Mutating a minibinder against a FecR domain protein

The target is a FecR domain-containing protein from an unclassified member of the Acidobacteriota, and the sequence used may be only one domain of it. FecR domains take their name from a regulator of bacterial iron uptake.

Target sequence: MLQEGGDMSSLVLMLMLQLPTTQFLVSTKAGLVNYVQGAATVKAATSVPAGKVIGTGPGGAVEILLNPGSYLRMGENSKVVLDRVELYDIAVRILEGSAIIEANGFNKDLPLQVATGDLKMEIIKDGVYLFADGKVVVVDGRIRDASNGGLIYGKGNEISNDQGYRARKVKTFTTGLELWSQKRDAEISRANLNVAKSLQQNPNVPIGSLLDVWLWYPAFGSFIYMPGARYRSPYGYRYQAAGEVYSSGSGGFSAASGGEGGRSNANSGGGFSNASSGGGGGGVSAGPVGGGAPSAPSIPSSGSHSTPVAP

The site centers on a target strand running through Phe24, Leu25 and Val26. Around it lie more nonpolar side chains, among them Leu32, Val213, Trp216 and Phe223, and loops carrying Lys29, Ala45, Ser47, Asn204, Pro206 and Ser209. The binder is a 73-residue minibinder.

Starting binder: MSEEKPYVPGFPGAVNLRVILPEGKYVNVSIYKNGTVFIWLTDDVGLPSPEDEKIINEAIEKKKKEHPDFFKK

Here is the predicted structure of the unmutated complex.
Amino acid sequence: MLQEGGDMSSLVLMLMLQLPTTQFLVSTKAGLVNYVQGAATVKAATSVPAGKVIGTGPGGAVEILLNPGSYLRMGENSKVVLDRVELYDIAVRILEGSAIIEANGFNKDLPLQVATGDLKMEIIKDGVYLFADGKVVVVDGRIRDASNGGLIYGKGNEISNDQGYRARKVKTFTTGLELWSQKRDAEISRANLNVAKSLQQNPNVPIGSLLDVWLWYPAFGSFIYMPGARYRSPYGYRYQAAGEVYSSGSGGFSAASGGEGGRSNANSGGGFSNASSGGGGGGVSAGPVGGGAPSAPSIPSSGSHSTPVAP
Amino acid sequence: MSEEKPYVPGFPGAVNLRVILPEGKYVNVSIYKNGTVFIWLTDDVGLPSPEDEKIINEAIEKKKKEHPDFFKK
Repeated sequence: MLQEGGDMSSLVLMLMLQLPTTQFLVSTKAGLVNYVQGAATVKAATSVPAGKVIGTGPGGAVEILLNPGSYLRMGENSKVVLDRVELYDIAVRILEGSAIIEANGFNKDLPLQVATGDLKMEIIKDGVYLFADGKVVVVDGRIRDASNGGLIYGKGNEISNDQGYRARKVKTFTTGLELWSQKRDAEISRANLNVAKSLQQNPNVPIGSLLDVWLWYPAFGSFIYMPGARYRSPYGYRYQAAGEVYSSGSGGFSAASGGEGGRSNANSGGGFSNASSGGGGGGVSAGPVGGGAPSAPSIPSSGSHSTPVAP
Repeated sequence: MSEEKPYVPGFPGAVNLRVILPEGKYVNVSIYKNGTVFIWLTDDVGLPSPEDEKIINEAIEKKKKEHPDFFKK
């Protein structure tokens, strides 16, 4: 609904905005650069080939898409490589600095492989994993250490091998990278809910092509996650699948898997598994949601809280 | 072990085509009877440029004309 001006200009704008194009730009592939802030060696909305180094400088931040629902979010002064970018075979190296992986769709049989320093890790559960200074912190989830007999560590563990192997419980506190990662997920969740609401009003869209994908959302200026079923991220933000929205949400399928949020089982023919709710809800900070990567105003009131430590 | 396919570029109930873009890039496109279009990015393609979008849209219109019975305007 346009309410600006109310003259002939408004009528022309309505006609132009009502051009009947329904085109969806979608992907399931890893390597898309979804957000860039500050100094970085890549630009938003580009694809990074496997094997190329991605870098950030001081004040830099980059969000790179992995499989649908998973993100690699680089902090400042960091270098990473995507060694493999196939949907069910993703491998990441953290060469320098810090990064967060928000993971969706991994399990013991289909892990996300991540290496940093001498650590060779396999993410085997949806969650949030912080990599910094040759250390790994399981903020939420479970990780398997392939470099140490396949030992499995859950939430609250820090693993390092920079001066001998060590695993210990830690209490992590809010960093700028952690706050930014949580804010990005909140913004993408809000954009997903906006799109899902619009699709509820247009039931003729063939929603099978919008399940468990990256969808380009021009007003957001980034790709957003469209889950295969109702999904709650590791940060506790809600996502709706297109089909669930107009079935009025009494969905029997959000409880069907009984376990992990969002998952991706290999299937020919495009069938998607149900997602389960992931975990306890986290607080949300309602950051600005004005499309893409607005670089201008900071929102000082949004960054004063630590990350959730334990439920 | 069965072979697993993480993504199928062609969908039942749609006309599917591959659109070649400059520099050896391509996208896969599915066009449904009701005019809905899905443009699937491939591994080496980021957000299409305005030139890419023009090429894609021209290919879509050409393909629709090649399948008049399917799209029964």

Its third strand, residues 35 to 40, pairs backbone to backbone with the target strand. From it Phe38 and Trp40 reach nonpolar target residues, and the loop that follows adds Leu41, Leu47 and Pro48. All of this is computed: the structures are models, and a prediction model's interface score, not an assay, decides whether a mutant counts as better or worse.

The first mutant combines Thr36Ser, on strand 3, with Asp43Ser, in the next loop. Its predicted affinity is essentially unchanged, so the parent stays. Thr36 touches the target's Phe24 and Pro206, while Ser36 keeps only Pro206. At position 43 the backbone hydrogen bond moves from the target's Ser47 to its Lys29. Serine is smaller than threonine, which probably explains the lost Phe24 contact, a loss the model appears to tolerate.

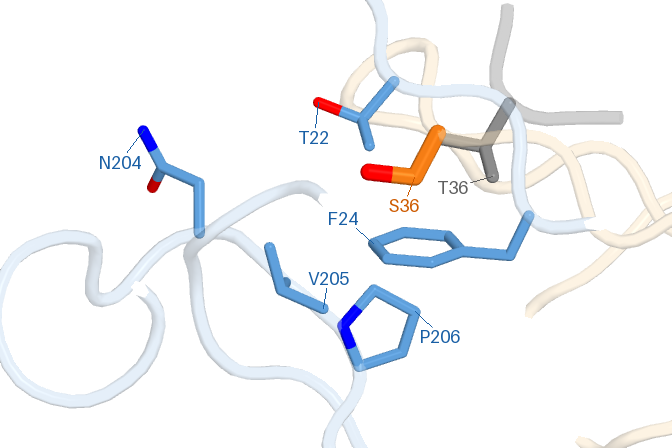
Thr36Ser beside target residues Phe24, Asn204 and Pro206, with the old side chain gray, the new one orange and the target blue. In every panel, a dashed line is a polar contact in that particular model; the text goes by what most predictions agree on, which may be fewer bonds.

Next come Phe38Ser and Trp40Asp, both on strand 3, and predicted affinity falls sharply; the parent is kept. Phe38 covers the target's Phe24, Pro206, Ser209 and Leu210, and Trp40 covers Val26, Ser209 and Val213. Their replacements make only marginal contact. A small polar side chain and a charged one are likely poor partners for so nonpolar a surface, though the pair cannot be separated.

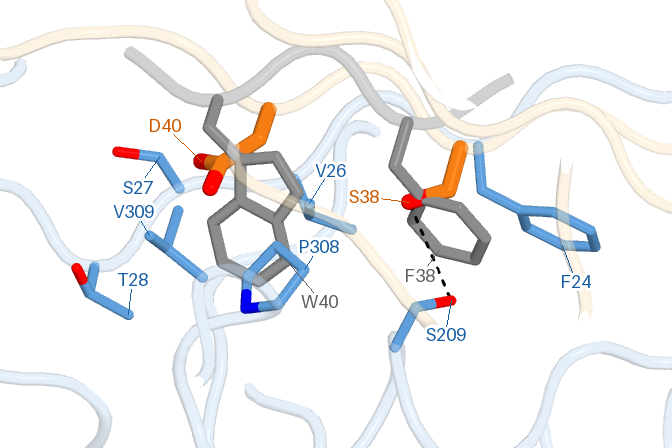
Phe38Ser and Trp40Asp near target residues Phe24, Val26 and Ser209.

Trp40Tyr and Leu41Phe, neighbors at the end of strand 3, are tried together. This mutant also drops far in predicted affinity, and the parent remains. The binder docks differently: Tyr40 keeps only Val26 of the target, and Phe41 keeps Leu25 but loses Ser27, Phe223 and the backbone pairing with Val26. The extra bulk at 41 may not fit, but either mutation could be responsible.

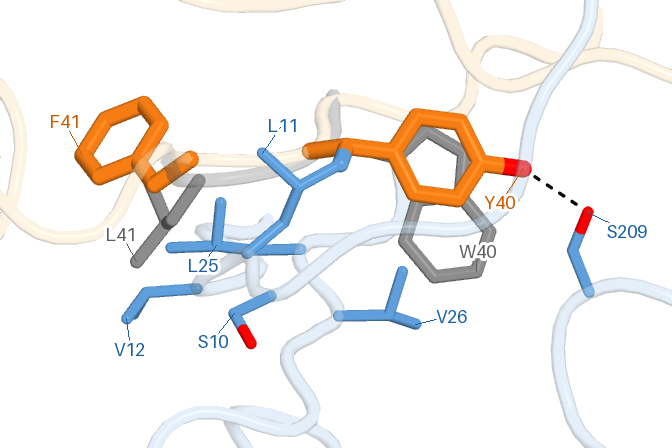
Trp40Tyr and Leu41Phe, with the old binder laid onto the new pose, near target residues Leu25, Val26 and Ser209.

The mutant with Gly35Ala, on strand 3, and Leu41Arg has a much lower predicted affinity, and the parent carries on. In the parent, Leu41 sits among the target's Leu25, Ser27 and Phe223. The model cannot place the mutant reliably, so there are no new contacts to read. A positive charge in a largely nonpolar spot is a plausible cause, but Gly35Ala is not ruled out.

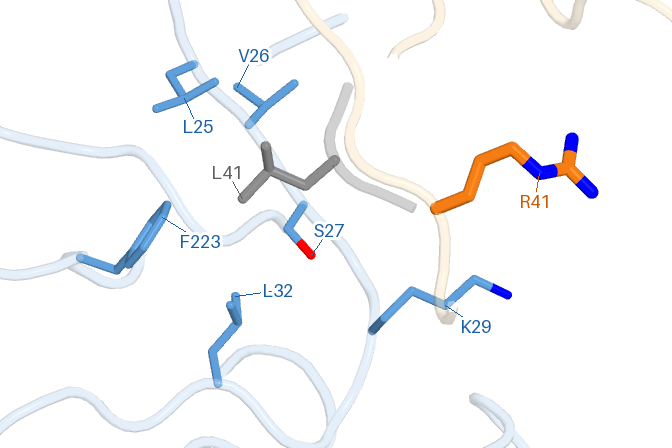
Leu41Arg, with the mutant laid onto the earlier design's pose, near target residues Leu25, Val26, Leu32 and Phe223.

Lys5Gln, on the first helix, is paired with Trp40Met. Predicted affinity barely moves, and the parent is unchanged. Residue 5 has no lasting contact with the target before or after. Met40 gives up Ser209 and Val213 but still lies against Val26. Methionine is nonpolar like tryptophan, which may be why the smaller contact suffices here.

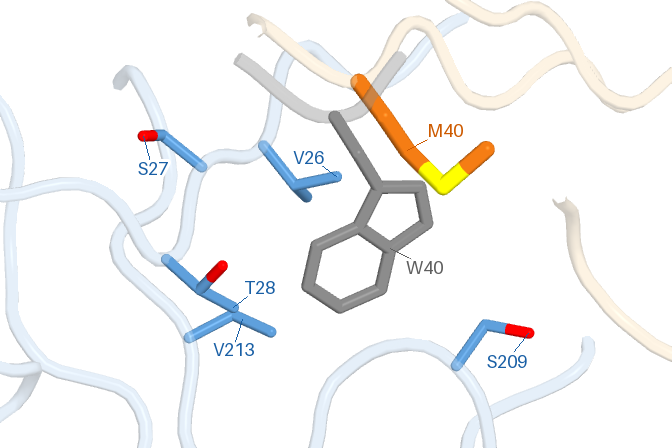
Trp40Met near target residues Val26, Ser209 and Val213.

In the loop after strand 3, Leu41Phe is combined with Asp44Pro. Predicted affinity falls steeply, and the parent holds. Phe41 keeps the target's Leu25 and Phe223 and the backbone pairing with Val26, losing only Ser27, while residue 44 loses a slight contact with Ser47. These small losses do not account for so large a drop.

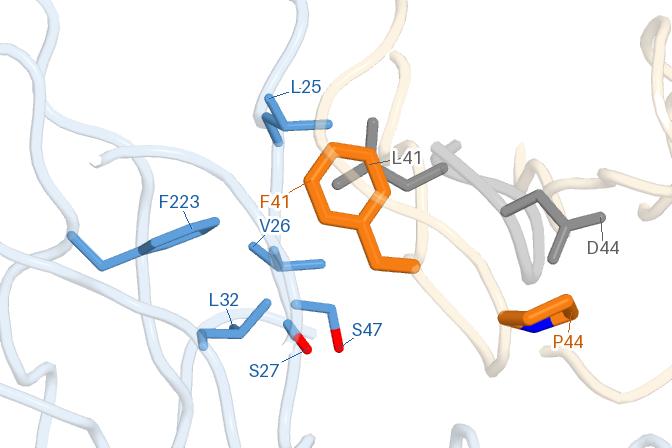
Leu41Phe and Asp44Pro near target residues Leu25, Val26, Ser47 and Phe223.

Pro6Asp, on the first helix, comes with Phe11Glu, in the loop after it. Predicted affinity rises, and this mutant becomes the parent. Residue 6 has no steady target contact in either version. Phe11 only grazes the target's Ser209, whereas Glu11 forms a hydrogen bond with it. A polar side chain probably suits that serine better than a phenyl ring, although Pro6Asp could also contribute.

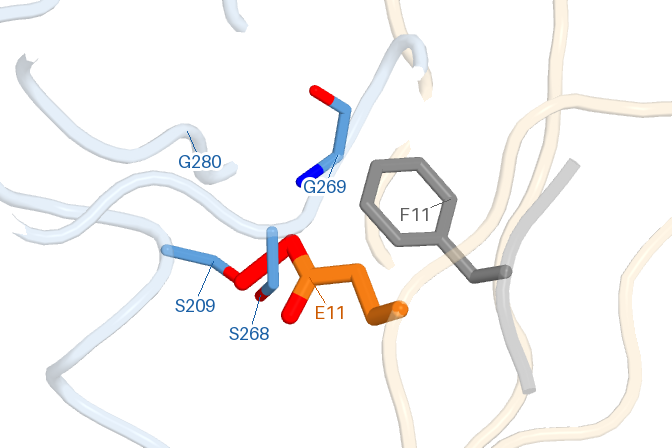
Phe11Glu near target residues Ser209, Ser268 and Gly280.

Ser49Tyr and Pro50Lys sit where the loop enters the second helix. The result is a large fall in predicted affinity, so the parent, now with Asp6 and Glu11, stays. Neither position has a steady target contact before or after. The pose shifts, and Thr36 loses its contact with the target's Pro206, but that alone hardly explains the size of the fall.

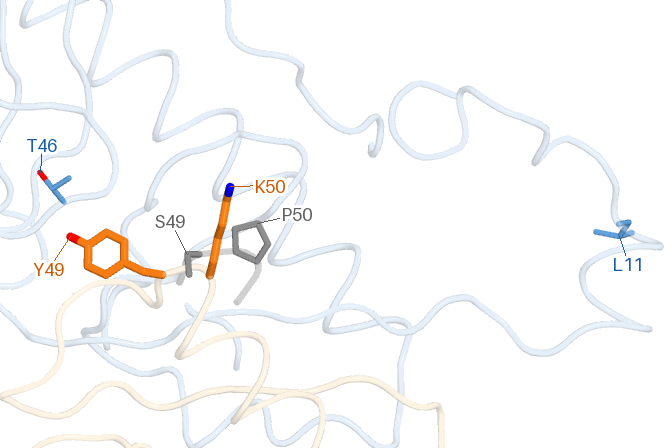
Ser49Tyr and Pro50Lys near target residues Leu11 and Thr46.

Leu47Val, in the loop, and Pro50Ala, at the start of helix 2, are made together. Predicted affinity rises again, and the mutant is the new parent. Leu47 touches the target's Ala45 and Trp216; Val47 touches both, adds Leu25 and Phe223, and keeps the backbone pairing with Ala45. The compact nonpolar side chain seems to settle well here, but Pro50Ala, which touches nothing on the target, may share in the gain.

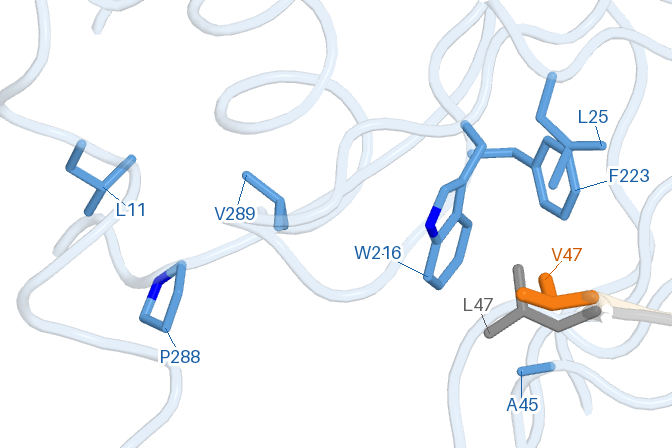
Leu47Val near target residues Leu25, Ala45, Trp216 and Phe223.

Tyr32Phe, on strand 2, joins Val47Phe. The predicted affinity of this mutant is far lower, and the parent is retained. Phe32 still rests on the target's Pro206, as Tyr32 does. Phe47 loses Phe223 and the backbone pairing with Ala45, while nearby binder residues pick up backbone hydrogen bonds to Lys29. The larger ring may disturb the loop, but Tyr32Phe changes too.

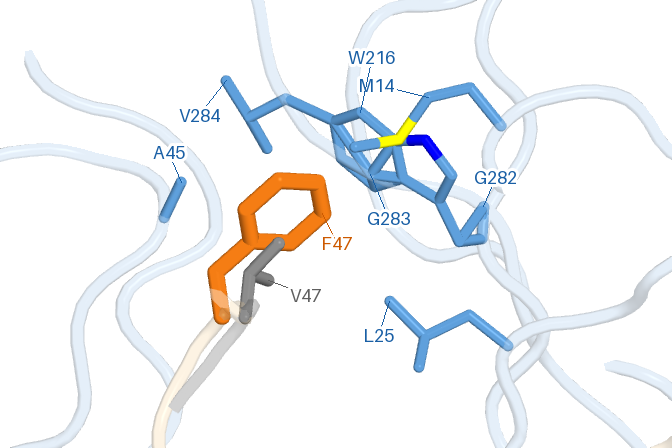
Val47Phe, with the old binder laid onto the new pose, near target residues Leu25, Ala45 and Trp216.

Glu11Phe and Val47Leu put back the starting residues at both positions. Predicted affinity falls, though less steeply than in the worst mutants, and the parent stands. Phe11 lies against the target's Ser209 without the hydrogen bond, and Leu47 loses Phe223. This agrees with the earlier gains at these positions, but does not show how much each contributes.

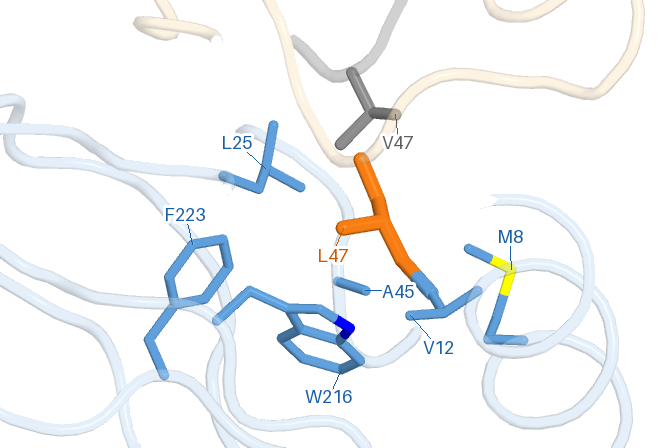
Val47Leu near target residues Leu25, Ala45, Trp216 and Phe223.

Phe38Tyr, on strand 3, is paired with Asn57Asp, on helix 2. Predicted affinity stays level, and the parent is kept. Tyr38 preserves every contact of Phe38 and adds a hydrogen bond to the backbone of the target's Pro206. Asp57 loses the hydrogen bond that Asn57 makes to Gln23. One gain may offset one loss, but the pair cannot show it.

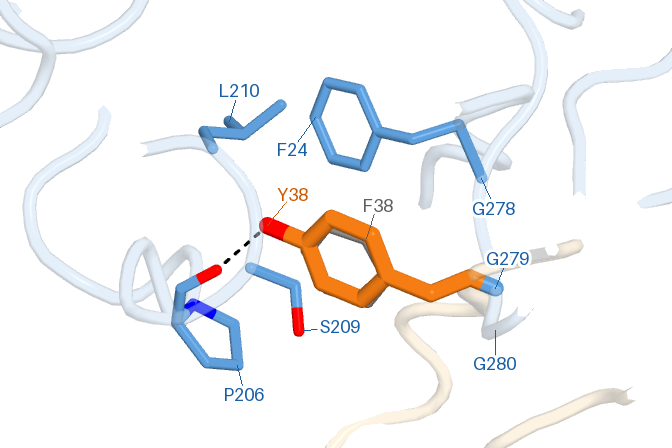
Phe38Tyr, with the old binder laid onto the new pose, near target residues Phe24, Pro206, Ser209 and Leu210.

Glu11Thr and Ile60Thr, the latter on helix 2, leave predicted affinity about where it was, and the parent does not change. Thr11 makes only slight contact with the target's Ser209, but Tyr32 now forms a hydrogen bond with that serine. Ile60 has little contact to lose. The new bond from Tyr32 may make up for the one lost at Glu11.

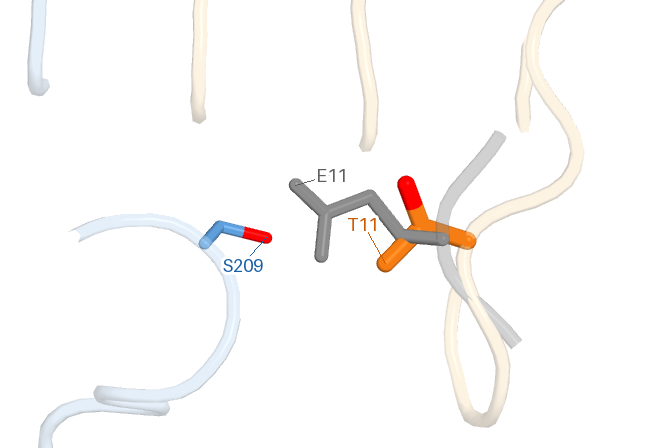
Glu11Thr, with the old binder laid onto the new pose, near target residue Ser209.

Leu41Phe returns, this time with Val47His, and predicted affinity falls a long way; the parent remains. Phe41 loses only the target's Leu32. His47 gains a hydrogen bond to Trp216 but gives up Leu25 and Phe223, and Trp40 loses Val213. Histidine is more polar than valine, which may suit this nonpolar pocket poorly, though Leu41Phe is equally suspect.

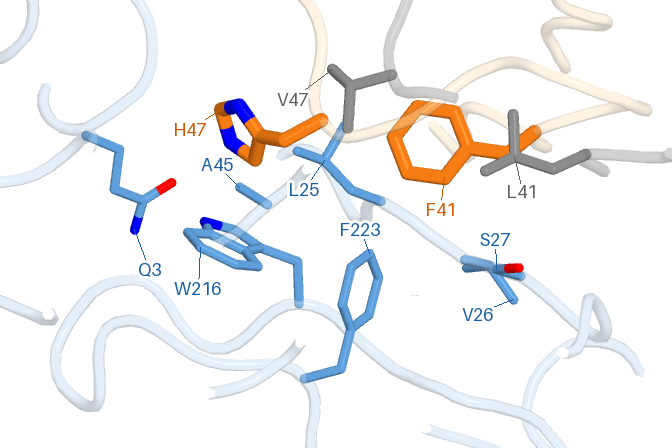
Leu41Phe and Val47His near target residues Leu25, Val26, Trp216 and Phe223.

Thr36Leu, on strand 3, is combined with Asp44Ala, in the loop. Predicted affinity falls, and the parent is not replaced. Leu36 swaps the target's Phe24 and Pro206 for Thr22 and Val205, while Ala44 loses Asp44's contact with Pro49. The bulkier leucine probably cannot sit where threonine did, but the share of each mutation is unknown.

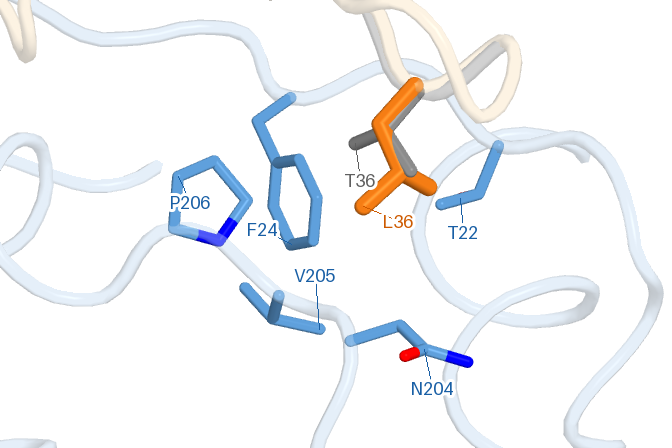
Thr36Leu, with the old binder laid onto the new pose, near target residues Thr22, Phe24, Val205 and Pro206.

The best design overall is therefore the parent carrying Pro6Asp, Phe11Glu, Leu47Val and Pro50Ala, and its predicted affinity is far above that of the starting binder.

Best design: MSEEKDYVPGEPGAVNLRVILPEGKYVNVSIYKNGTVFIWLTDDVGVPSAEDEKIINEAIEKKKKEHPDFFKK

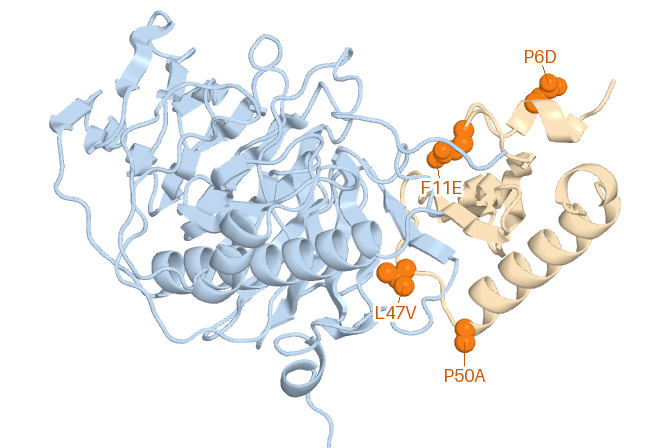
The whole complex, with the target pale blue, the binder pale orange and the side chains that differ from the start shown as orange spheres.

For this target, the predictions favor a binder strand that pairs with target residues 22 to 26 and presents nonpolar side chains beside it. Position 38 does well with an aromatic residue, Phe or Tyr. Position 40 accepts Trp or Met, so nonpolar character seems to matter more there than a ring. Serine at 38 and aspartate at 40 fail together. Leucine is the safest choice at 41, since every mutant with Phe or Arg there falls far, always alongside a second mutation. Position 47 favors compact Val; Leu looks somewhat weaker, and Phe and His come with large losses, again in pairs. At 36, Thr or Ser looks safer than Leu.

Around the rim, polar contacts help but look interchangeable. Glu11 reaches the target's Ser209, yet Thr is predicted to do as well there, and Asn57 can become Asp without a net loss when Phe38 becomes Tyr. Positions without target contact still need care: Ser49Tyr with Pro50Lys is costly, while Pro50Ala sits in an improved design. One loose end is Asp43, whose negative charge lies close to the target's Glu86. Serine there, tested only with Thr36Ser, makes no clear difference.